Designing a nanobody against a phage tail assembly chaperone

The target is a tail assembly chaperone from Caudoviricetes, or possibly one domain of it: MTVKETLTTAKELLQTSGWAKGDLIKDDGCLCALGAVGLATGHEAAIRGDDYDIFDEDPKASAAVKALVDQIPEKTLKKLWLDTSNPDYSFIHEFNDAPDTSEEDVLALFDKAIQAQGE

The starting nanobody, numbered sequentially rather than by an antibody scheme: EVQLVESGGGLVQPGGSLTLSCAASGFTISTYHMAWYRQAPGKKRELVAGVYTTGKAFYMDSVKGRFTISRDNAKNSVYLQMNSLRAEDTAVYYCAAKNRRDRGKIYWGQGTLVTVSS

Folding the sequences together gives this model.
């Protein structure tokens, strides 16, 4: 419902389903960060169909994506050559898939985004 | 068929200059972030400089002030002006292209060798 609730649900889905690189959702149910947001916002069919449009089109998904993007460290954005003047959902999957990114790093990103939403 | 073709590499003395070119075919670079990477013998390929679709450029610290990247969307080409070359700049230089919405997909050129030696 709220951005904070969406992010919390997405983090829980990552922890229970398993974390993945490369796809929104794997055949075994493992999720990337972006796929977890998609599930948390009720878009299971879209993420299984590799449909990224929901992250632009659904205000709940878009807000959660923005909250996550806002927490990616600037040094990380530079290393990934992501254009900070034009952020979008691709920042999430590029962060998720970076060779040096661990599951712990992705879960920490969710924690920072959740905390930024306040109480 | 998507292709990136680098040219302009060669042998140069320390302190010299070279201009590398990258011609793209099979796609239009206007919606792609463009970059130059380099790989020295026995080392990992590393990002050198990039230019976003907006024209904004960024550089690794080791080349900042010496190298200039530019794009010419009308000619479907990207350039790297390399000045004040040093021995440590010796590497194969690769052109790379990435659309921001293509997850994990990077198009690579074949590379062009730059040797900086006295």
């Amino acid at each position: 419902m709220t951005v904070k609730e969406t992010l919390t649900t997405a983090k829980e889905l990552l922890q229970t389903s398993g974390w993945a690189k490369g796809d929104l959702i794997k055949d075994d149910g493992c999720l990337c960060a972006l796929g977890a947001v998609g599930l948390a916002t009720g878009h299971e069919a879209a993420i299984r169909g590799d449909d990224y449009d929901i992250f632009d089109e659904d205000p709940k998904a878009s807000a959660a994506v923005k909250a996550l993007v806002d927490q990616i460290p600037e040094k990380t954005l530079k290393k990934l050559w992501l254009d900070t003047s034009n952020p979008d959902y691709s920042f999430i999957h590029e962060f998720n898939d970076a060779p040096d990114t661990s599951e712990e790093d992705v879960l920490a990103l969710f924690d920072k985004a959740i905390q930024a939403q306040g109480e | 068929e998507v292709q990136l073709v680098e040219s302009g590499g060669g042998l140069v003395q320390p302190g010299g200059s070279l201009t590398l070119s990258c011609a793209a075919s099979g796609f239009t670079i206007s919606t792609y972030h463009m970059a130059w990477y380099r790989q020295a013998p026995g080392k990992k390929r590393e990002l050198v400089a990039g230019v976003y679709t907006t024209g904004k450029a960024f550089y690794m610290d080791s080349v900042k002030g010496r190298f200039t990247i530019s794009r010419d969307n009308a000619k479907n080409s990207v350039y790297l002006q390399m000045n004040s070359l040093r021995a440590e700049d010796t590497a194969v230089y690769y052109c790379a292209a990435k659309n921001r919405r293509d997850r994990g997909k990077i198009y690579w050129g074949q590379g062009t060798l730059v040797t900086v030696s006295s």

Nothing here has been measured; the structures and the effects on binding are all computed.

We begin by changing arginine 100 to histidine in the binder's CDR3 loop. The starting design has no reliable placement on the target, so we cannot say what the arginine touches. How does this mutant stack up against the start on predicted binding? Ahead of it, and it becomes the running best. His100 hydrogen-bonds to the backbone of target Leu80 and Trp81 and rests against Trp81, Leu82 and Glu94. A compact ring that can both pack and hydrogen-bond probably suits this stretch of the target.

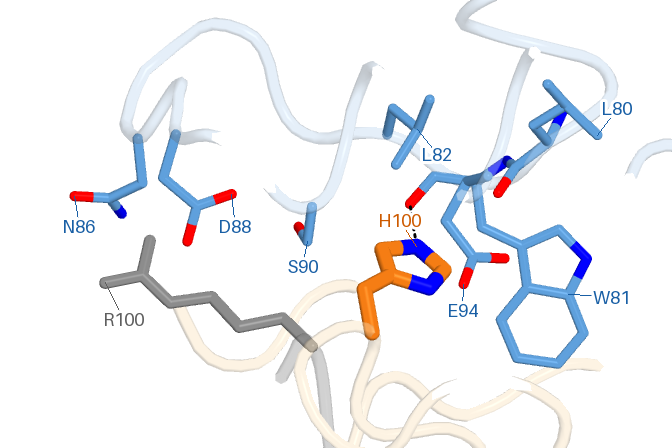
Arginine 100 (gray) to histidine (orange), with target residues in blue, including Leu80, Trp81, Leu82 and Glu94. The close-ups each come from a single predicted structure, whose polar contacts are dashed; the text goes by what most predictions agree on, which may be fewer bonds.

Next come threonine 54 to proline, phenylalanine 58 to isoleucine and glycine 104 to leucine. Thr54 grazes target Asp83, Ser85 and Asn86, Phe58 lies against target Trp81, and Gly104 has no lasting contact. How does predicted binding shift, if at all? Sharply downward, with no dependable bound structure. Losing the aromatic ring beside Trp81 may matter, but the three effects cannot be separated.

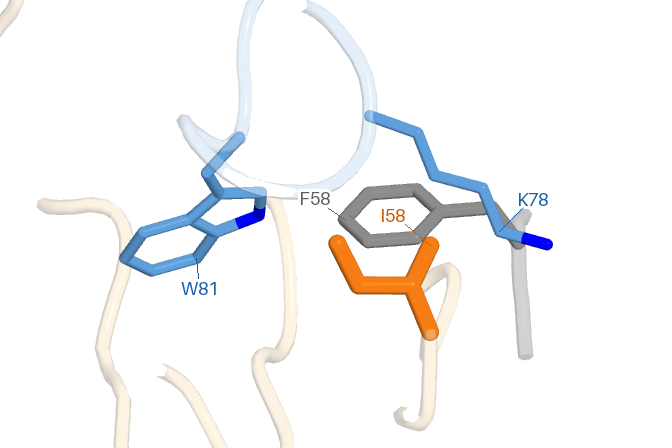
Phenylalanine 58 to isoleucine, with target Lys78 and Trp81.

Now take lysine 98 to leucine, arginine 101 to tyrosine and arginine 103 to asparagine. Lys98 lies against target Trp81 and forms a salt bridge with Glu94, while Arg101 pairs with target Asp56 and Asp88 and leans on Tyr89. Arg103 pairs with target Asp97, hydrogen-bonds to the target's Tyr52 and contacts its Gly22, Asp23, Cys32 and His93. Would you expect these edits to enhance affinity, reduce it or leave it alone? The prediction is a large reduction, and the mutant cannot be placed reliably. Removing three positive charges that face acidic residues is a likely cause.

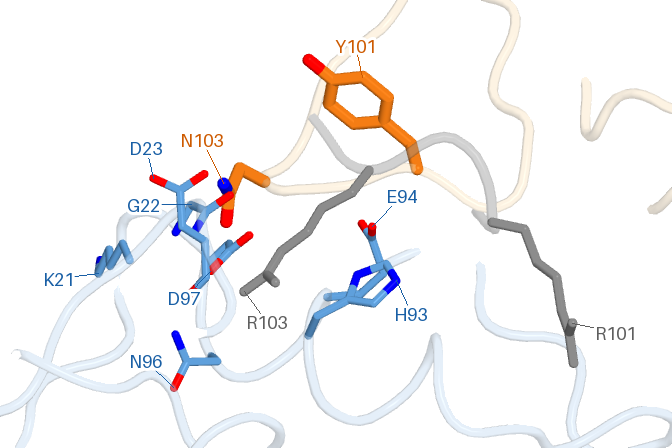
Arginine 103 to asparagine and arginine 101 to tyrosine, overlaid on the earlier pose, with target residues including Asp23, His93, Glu94 and Asp97.

The binder's own Tyr52, in CDR2, sits against target Trp81, Leu82 and Asp83. Which word fits tyrosine 52 to histidine: beneficial, detrimental or neutral? Detrimental, as modelled, and the new contacts are uncertain. In this version of the binder, the smaller ring may cover the target loop less well.

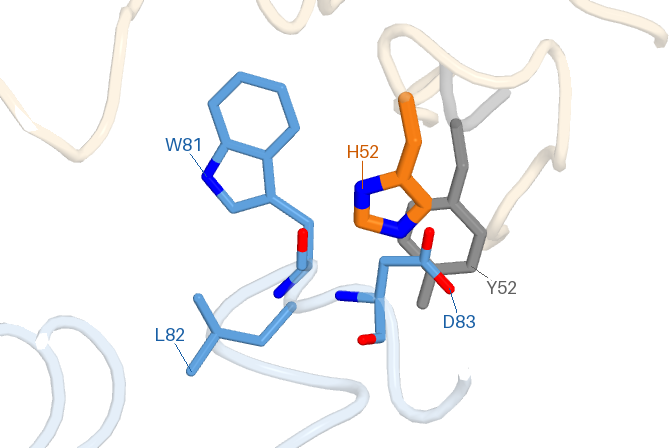
Tyrosine 52 to histidine, with target Trp81, Leu82 and Asp83.

Suppose we combine tyrosine 52 to isoleucine, threonine 54 to leucine and lysine 98 to alanine. The first two residues meet the target loop around Asp83, and the lysine reaches target Trp81 and Glu94. Where does this mutant stand against the running best? Far behind in predicted binding, with no settled pose. It gives up both a ring and a salt bridge, and either loss could contribute.

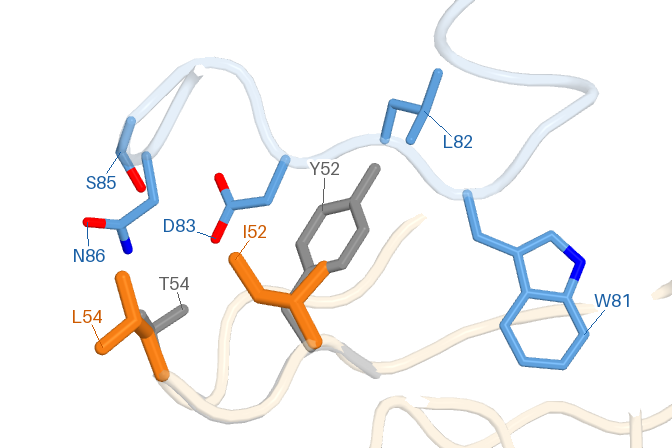
Tyrosine 52 to isoleucine and threonine 54 to leucine, overlaid on the earlier pose, with target Trp81, Leu82, Asp83, Ser85 and Asn86.

Consider histidine 33 to tyrosine, threonine 54 to aspartate and arginine 101 to alanine. His33, in CDR1, contacts target Trp81, Thr54 brushes target Asp83, and Arg101 pairs with target Asp56 and Asp88. Can you tell which way binding moves, if it moves? It is predicted to fall steeply, and no clear complex emerges. Lost salt bridges, a new acid near Asp83 and crowding at Trp81 are all plausible causes.

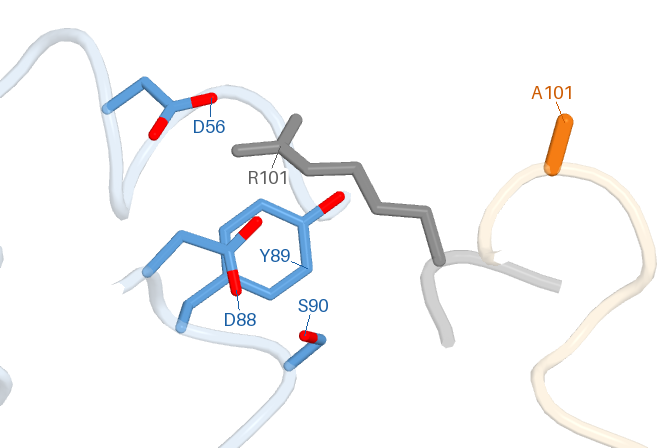
Arginine 101 to alanine, overlaid on the earlier pose, with target Asp56, Asp88, Tyr89 and Ser90.

Return to the binder's His100, which hydrogen-bonds to the backbone of target Leu80 and Trp81. Is histidine 100 to isoleucine affinity-enhancing, affinity-reducing or neutral? It is computed to reduce affinity, and the pose becomes uncertain. An isoleucine side chain can pack but cannot hydrogen-bond, which suggests that bulk alone is insufficient here.

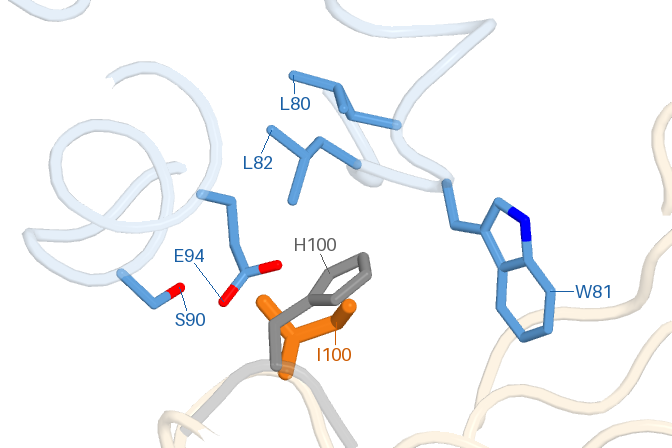
Histidine 100 to isoleucine, with target Leu80, Trp81, Leu82, Ser90 and Glu94.

The next mutant carries tyrosine 52 to phenylalanine, phenylalanine 58 to leucine and arginine 103 to lysine. Both original rings touch target Trp81, and the arginine bonds to the target's Asp97 and Tyr52. Would you call the combination beneficial, detrimental or neutral? Detrimental, by prediction, with no trustworthy contacts to inspect. Even these conservative swaps remove a hydroxyl, a ring and arginine's broad hydrogen-bonding tip, any of which might count.

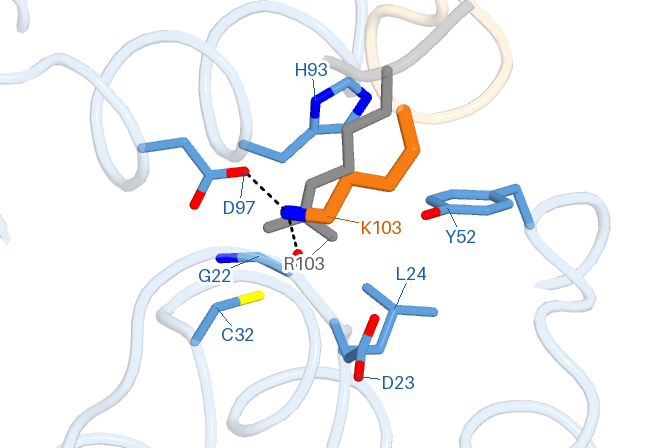
Arginine 103 to lysine, with target residues including Asp23, Tyr52, His93 and Asp97.

Ala97, at the base of the binder's CDR3, makes no consistent contact with the target. How does alanine 97 to phenylalanine compare with the running best? Its predicted binding trails badly, and it finds no convincing pose. No direct contact explains this, though the large ring may disturb the nanobody's own packing.

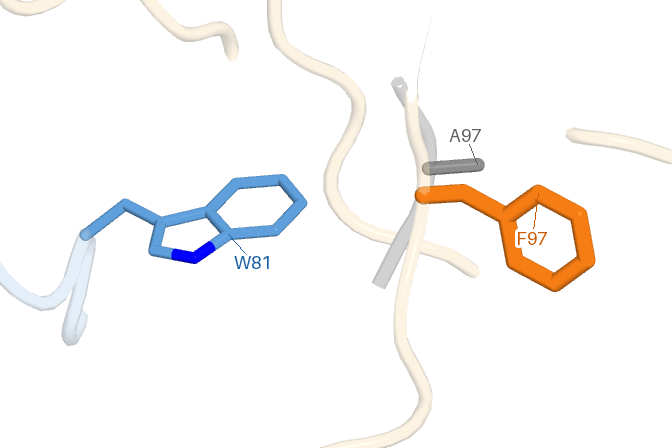
Alanine 97 to phenylalanine, with target Trp81.

Met34, in the binder's CDR1, only brushes target Trp81. How does binding shift, if at all, with methionine 34 to isoleucine? Strongly upward in the prediction, so Ile34 joins His100 in the running best. The isoleucine also just brushes Trp81, leaving the gain unexplained by contacts. This position usually points into a nanobody's core, where a branched side chain might steady the neighbouring loops.

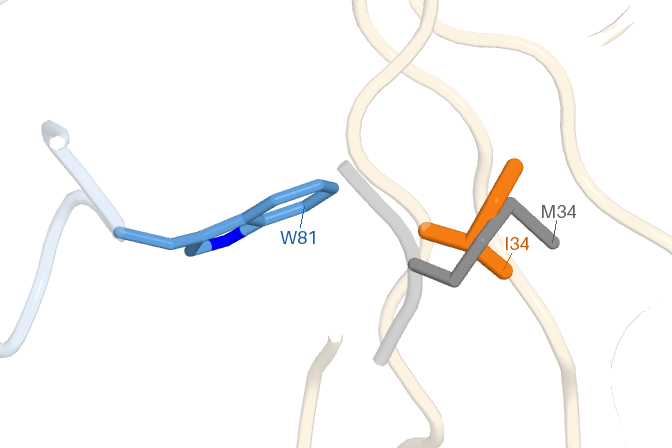
Methionine 34 to isoleucine, with target Trp81.

In this running best, Thr54 makes only a glancing contact with target Asp83. Does threonine 54 to glycine enhance affinity, reduce it or neither? Predicted affinity is about the same, and the edit is not kept. Gly54 has no persistent contact, while the binder's His100 gains packing against target Trp81. The threonine side chain apparently contributes little.

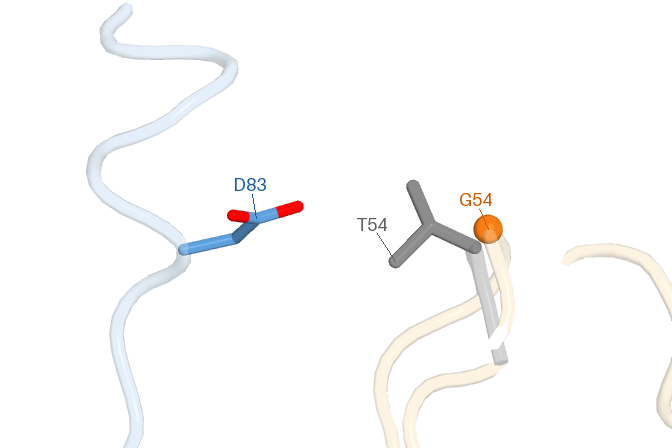
Threonine 54 to glycine, with target Asp83.

Now phenylalanine 58 to leucine comes alone, replacing a CDR2 ring that lies against target Trp81. Beneficial, detrimental or neutral? It is predicted to be strongly detrimental. Leu58 still touches Trp81, and the binder's His100 gains a hydrogen bond to that residue's backbone. But the binder's Tyr37 loses its hydrogen bond to Trp81, and its Ala96 and Lys98 no longer pack there. The phenyl ring probably holds the tryptophan where these other residues can reach it.

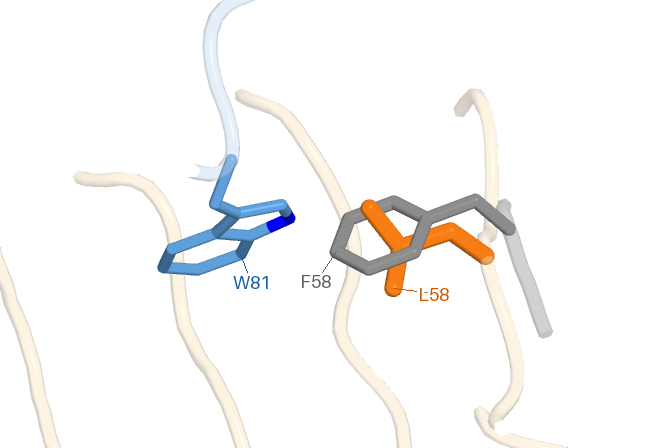
Phenylalanine 58 to leucine, with target Trp81.

Tyrosine 52 to valine replaces the binder ring that spans target Trp81, Leu82 and Asp83. How does this mutant stack up against the running best? Far behind on modelled binding. Val52 merely grazes Asp83, and again the binder's Tyr37 loses its hydrogen bond to Trp81 while Ala96 and Lys98 lose their packing on it. Valine seems too short to support the target loop.

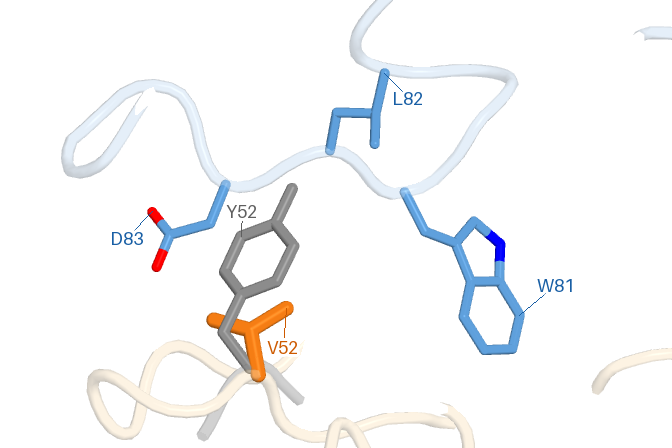
Tyrosine 52 to valine, with target Trp81, Leu82 and Asp83.

Take histidine 33 to alanine, tyrosine 52 to histidine and glycine 104 to serine together. His33 touches target Trp81, Tyr52 spans target Trp81 to Asp83, and Gly104 has no regular partner. Which way does predicted binding go, if anywhere? Upward, and all three edits enter the running best. Ala33 still packs against Trp81, His52 keeps the tyrosine's contacts and adds a hydrogen bond to the Trp81 backbone, and Ser104 has no steady contact. Elsewhere in the binder, the Tyr59 backbone gains a hydrogen bond to target Lys78, Lys98 gains packing on target Glu94, and His100 gains packing on Trp81.

Recall that His52 alone lowers predicted binding in an earlier design. Perhaps the smaller Ala33 lets it settle differently, but Ile34 and Ser104 are also new since then, so no single edit earns the credit.

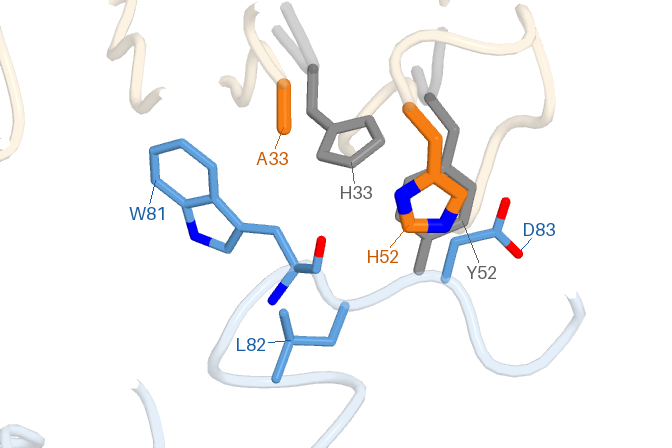
Tyrosine 52 to histidine and histidine 33 to alanine, with target Trp81, Leu82 and Asp83.

The binder's His100 now hydrogen-bonds to the backbone of target Leu80, packs against Trp81, Leu82 and Glu94, and bonds through its own backbone to target His93. How would you class histidine 100 to arginine: affinity-enhancing, affinity-reducing or neutral? Greatly affinity-reducing, as computed. Arg100 keeps the His93 bond but reaches elsewhere on the target, pairing with Asp88, hydrogen-bonding to Ser90 and the Asn86 backbone, and packing against Ser90 and Phe91. Meanwhile the binder loses the new hydrogen bonds of His52 and Tyr59 and the packing of Lys98 on Glu94. The added polar contacts apparently cannot repay a poorer fit around Trp81.

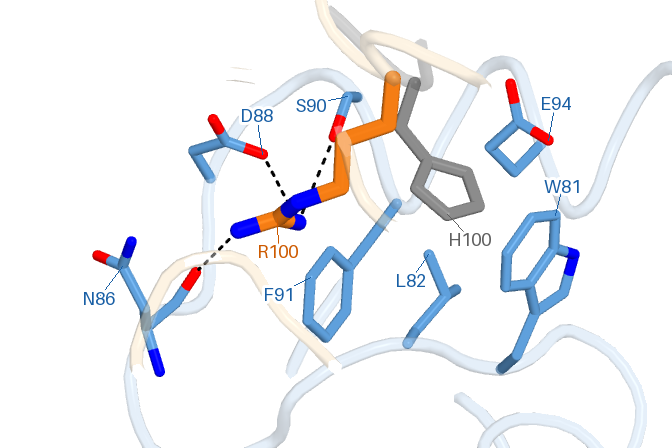
Histidine 100 to arginine, with target residues including Trp81, Asn86, Asp88, Ser90 and Phe91.

Consider lysine 56 to serine, histidine 100 to alanine and arginine 103 to tyrosine. Lys56 forms a salt bridge with target Asp83, His100 lies along target Leu80 to Leu82, and Arg103 pairs with target Asp97. Is this set helpful, harmful or neutral? Very harmful to predicted binding, with no well-defined complex. Losing two salt bridges and the histidine ring probably explains it, though each edit's share is unknown.

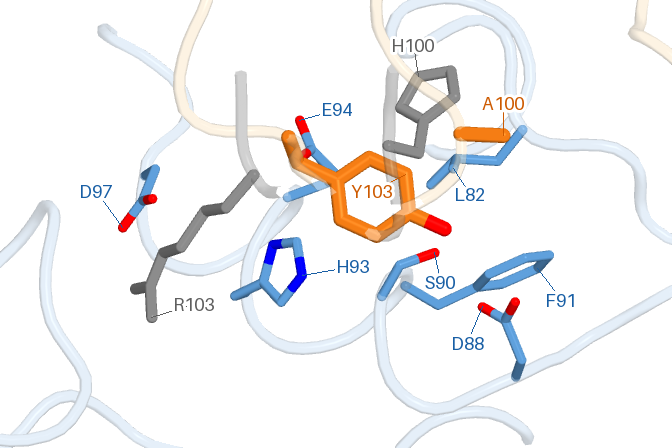
Arginine 103 to tyrosine and histidine 100 to alanine, overlaid on the earlier pose, with target residues including Leu82, His93, Glu94 and Asp97.

Lys105, in the binder's CDR3, has no stable contact with the target. Where does lysine 105 to serine land relative to the running best? Behind it on predicted binding. Ser105 also lacks a steady partner, and the binder's Arg101 now hydrogen-bonds to target Tyr89 through its side chain instead of its backbone. These contacts offer no clear explanation, although less positive charge might weaken attraction to an acidic target.

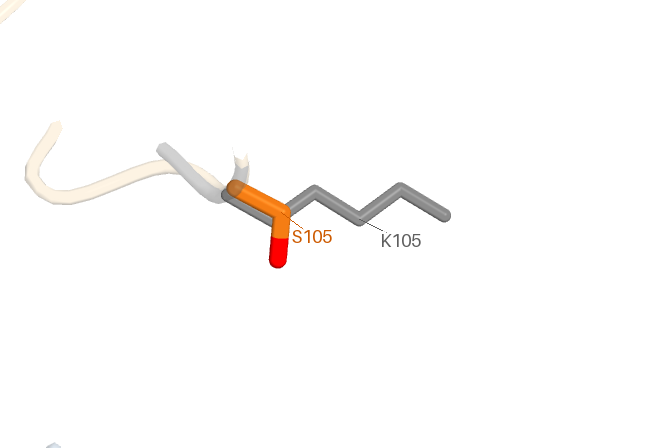
Lysine 105 to serine, with no target residue near enough to draw.

The best design overall carries histidine 33 to alanine, methionine 34 to isoleucine, tyrosine 52 to histidine, arginine 100 to histidine and glycine 104 to serine. It is predicted to bind far better than the start, through a confidently modelled interface.

Its sequence is: EVQLVESGGGLVQPGGSLTLSCAASGFTISTYAIAWYRQAPGKKRELVAGVHTTGKAFYMDSVKGRFTISRDNAKNSVYLQMNSLRAEDTAVYYCAAKNHRDRSKIYWGQGTLVTVSS

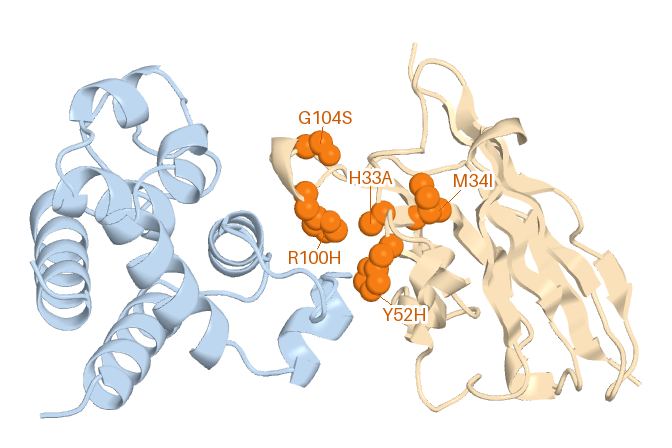
The whole final complex, with the target pale blue, the binder pale orange and the side chains that differ from the start as orange spheres.

So what does this target want from a binder? Above all, the predictions favor a pocket for its Trp81. The binder lines that pocket with small Ala33, Ala35 and Ala96, aliphatic Leu47 and Ile106, the chain of Lys98, and the rings of Tyr37, His52, Phe58 and His100. Position 58 does best with an aromatic ring, and position 100 with a histidine that packs and hydrogen-bonds to the target backbone. Position 52 also prefers a ring, with histidine favored only in company with other edits. Beside the pocket, isoleucine is strongly preferred to methionine at 34.

Around this centre, the predictions favor positive binder side chains facing the target's acids: Lys56 with Asp83, Lys98 with Glu94, Arg101 with Asp56 and Asp88, and Arg103 with Asp97. These are edited only in combinations, so their individual worth is uncertain. The predictions argue against stripping those charges or that of Lys105, putting aliphatic residues at 52 or 58, placing a bulky ring at 97, or trading the fit around Trp81 for extra polar contacts elsewhere.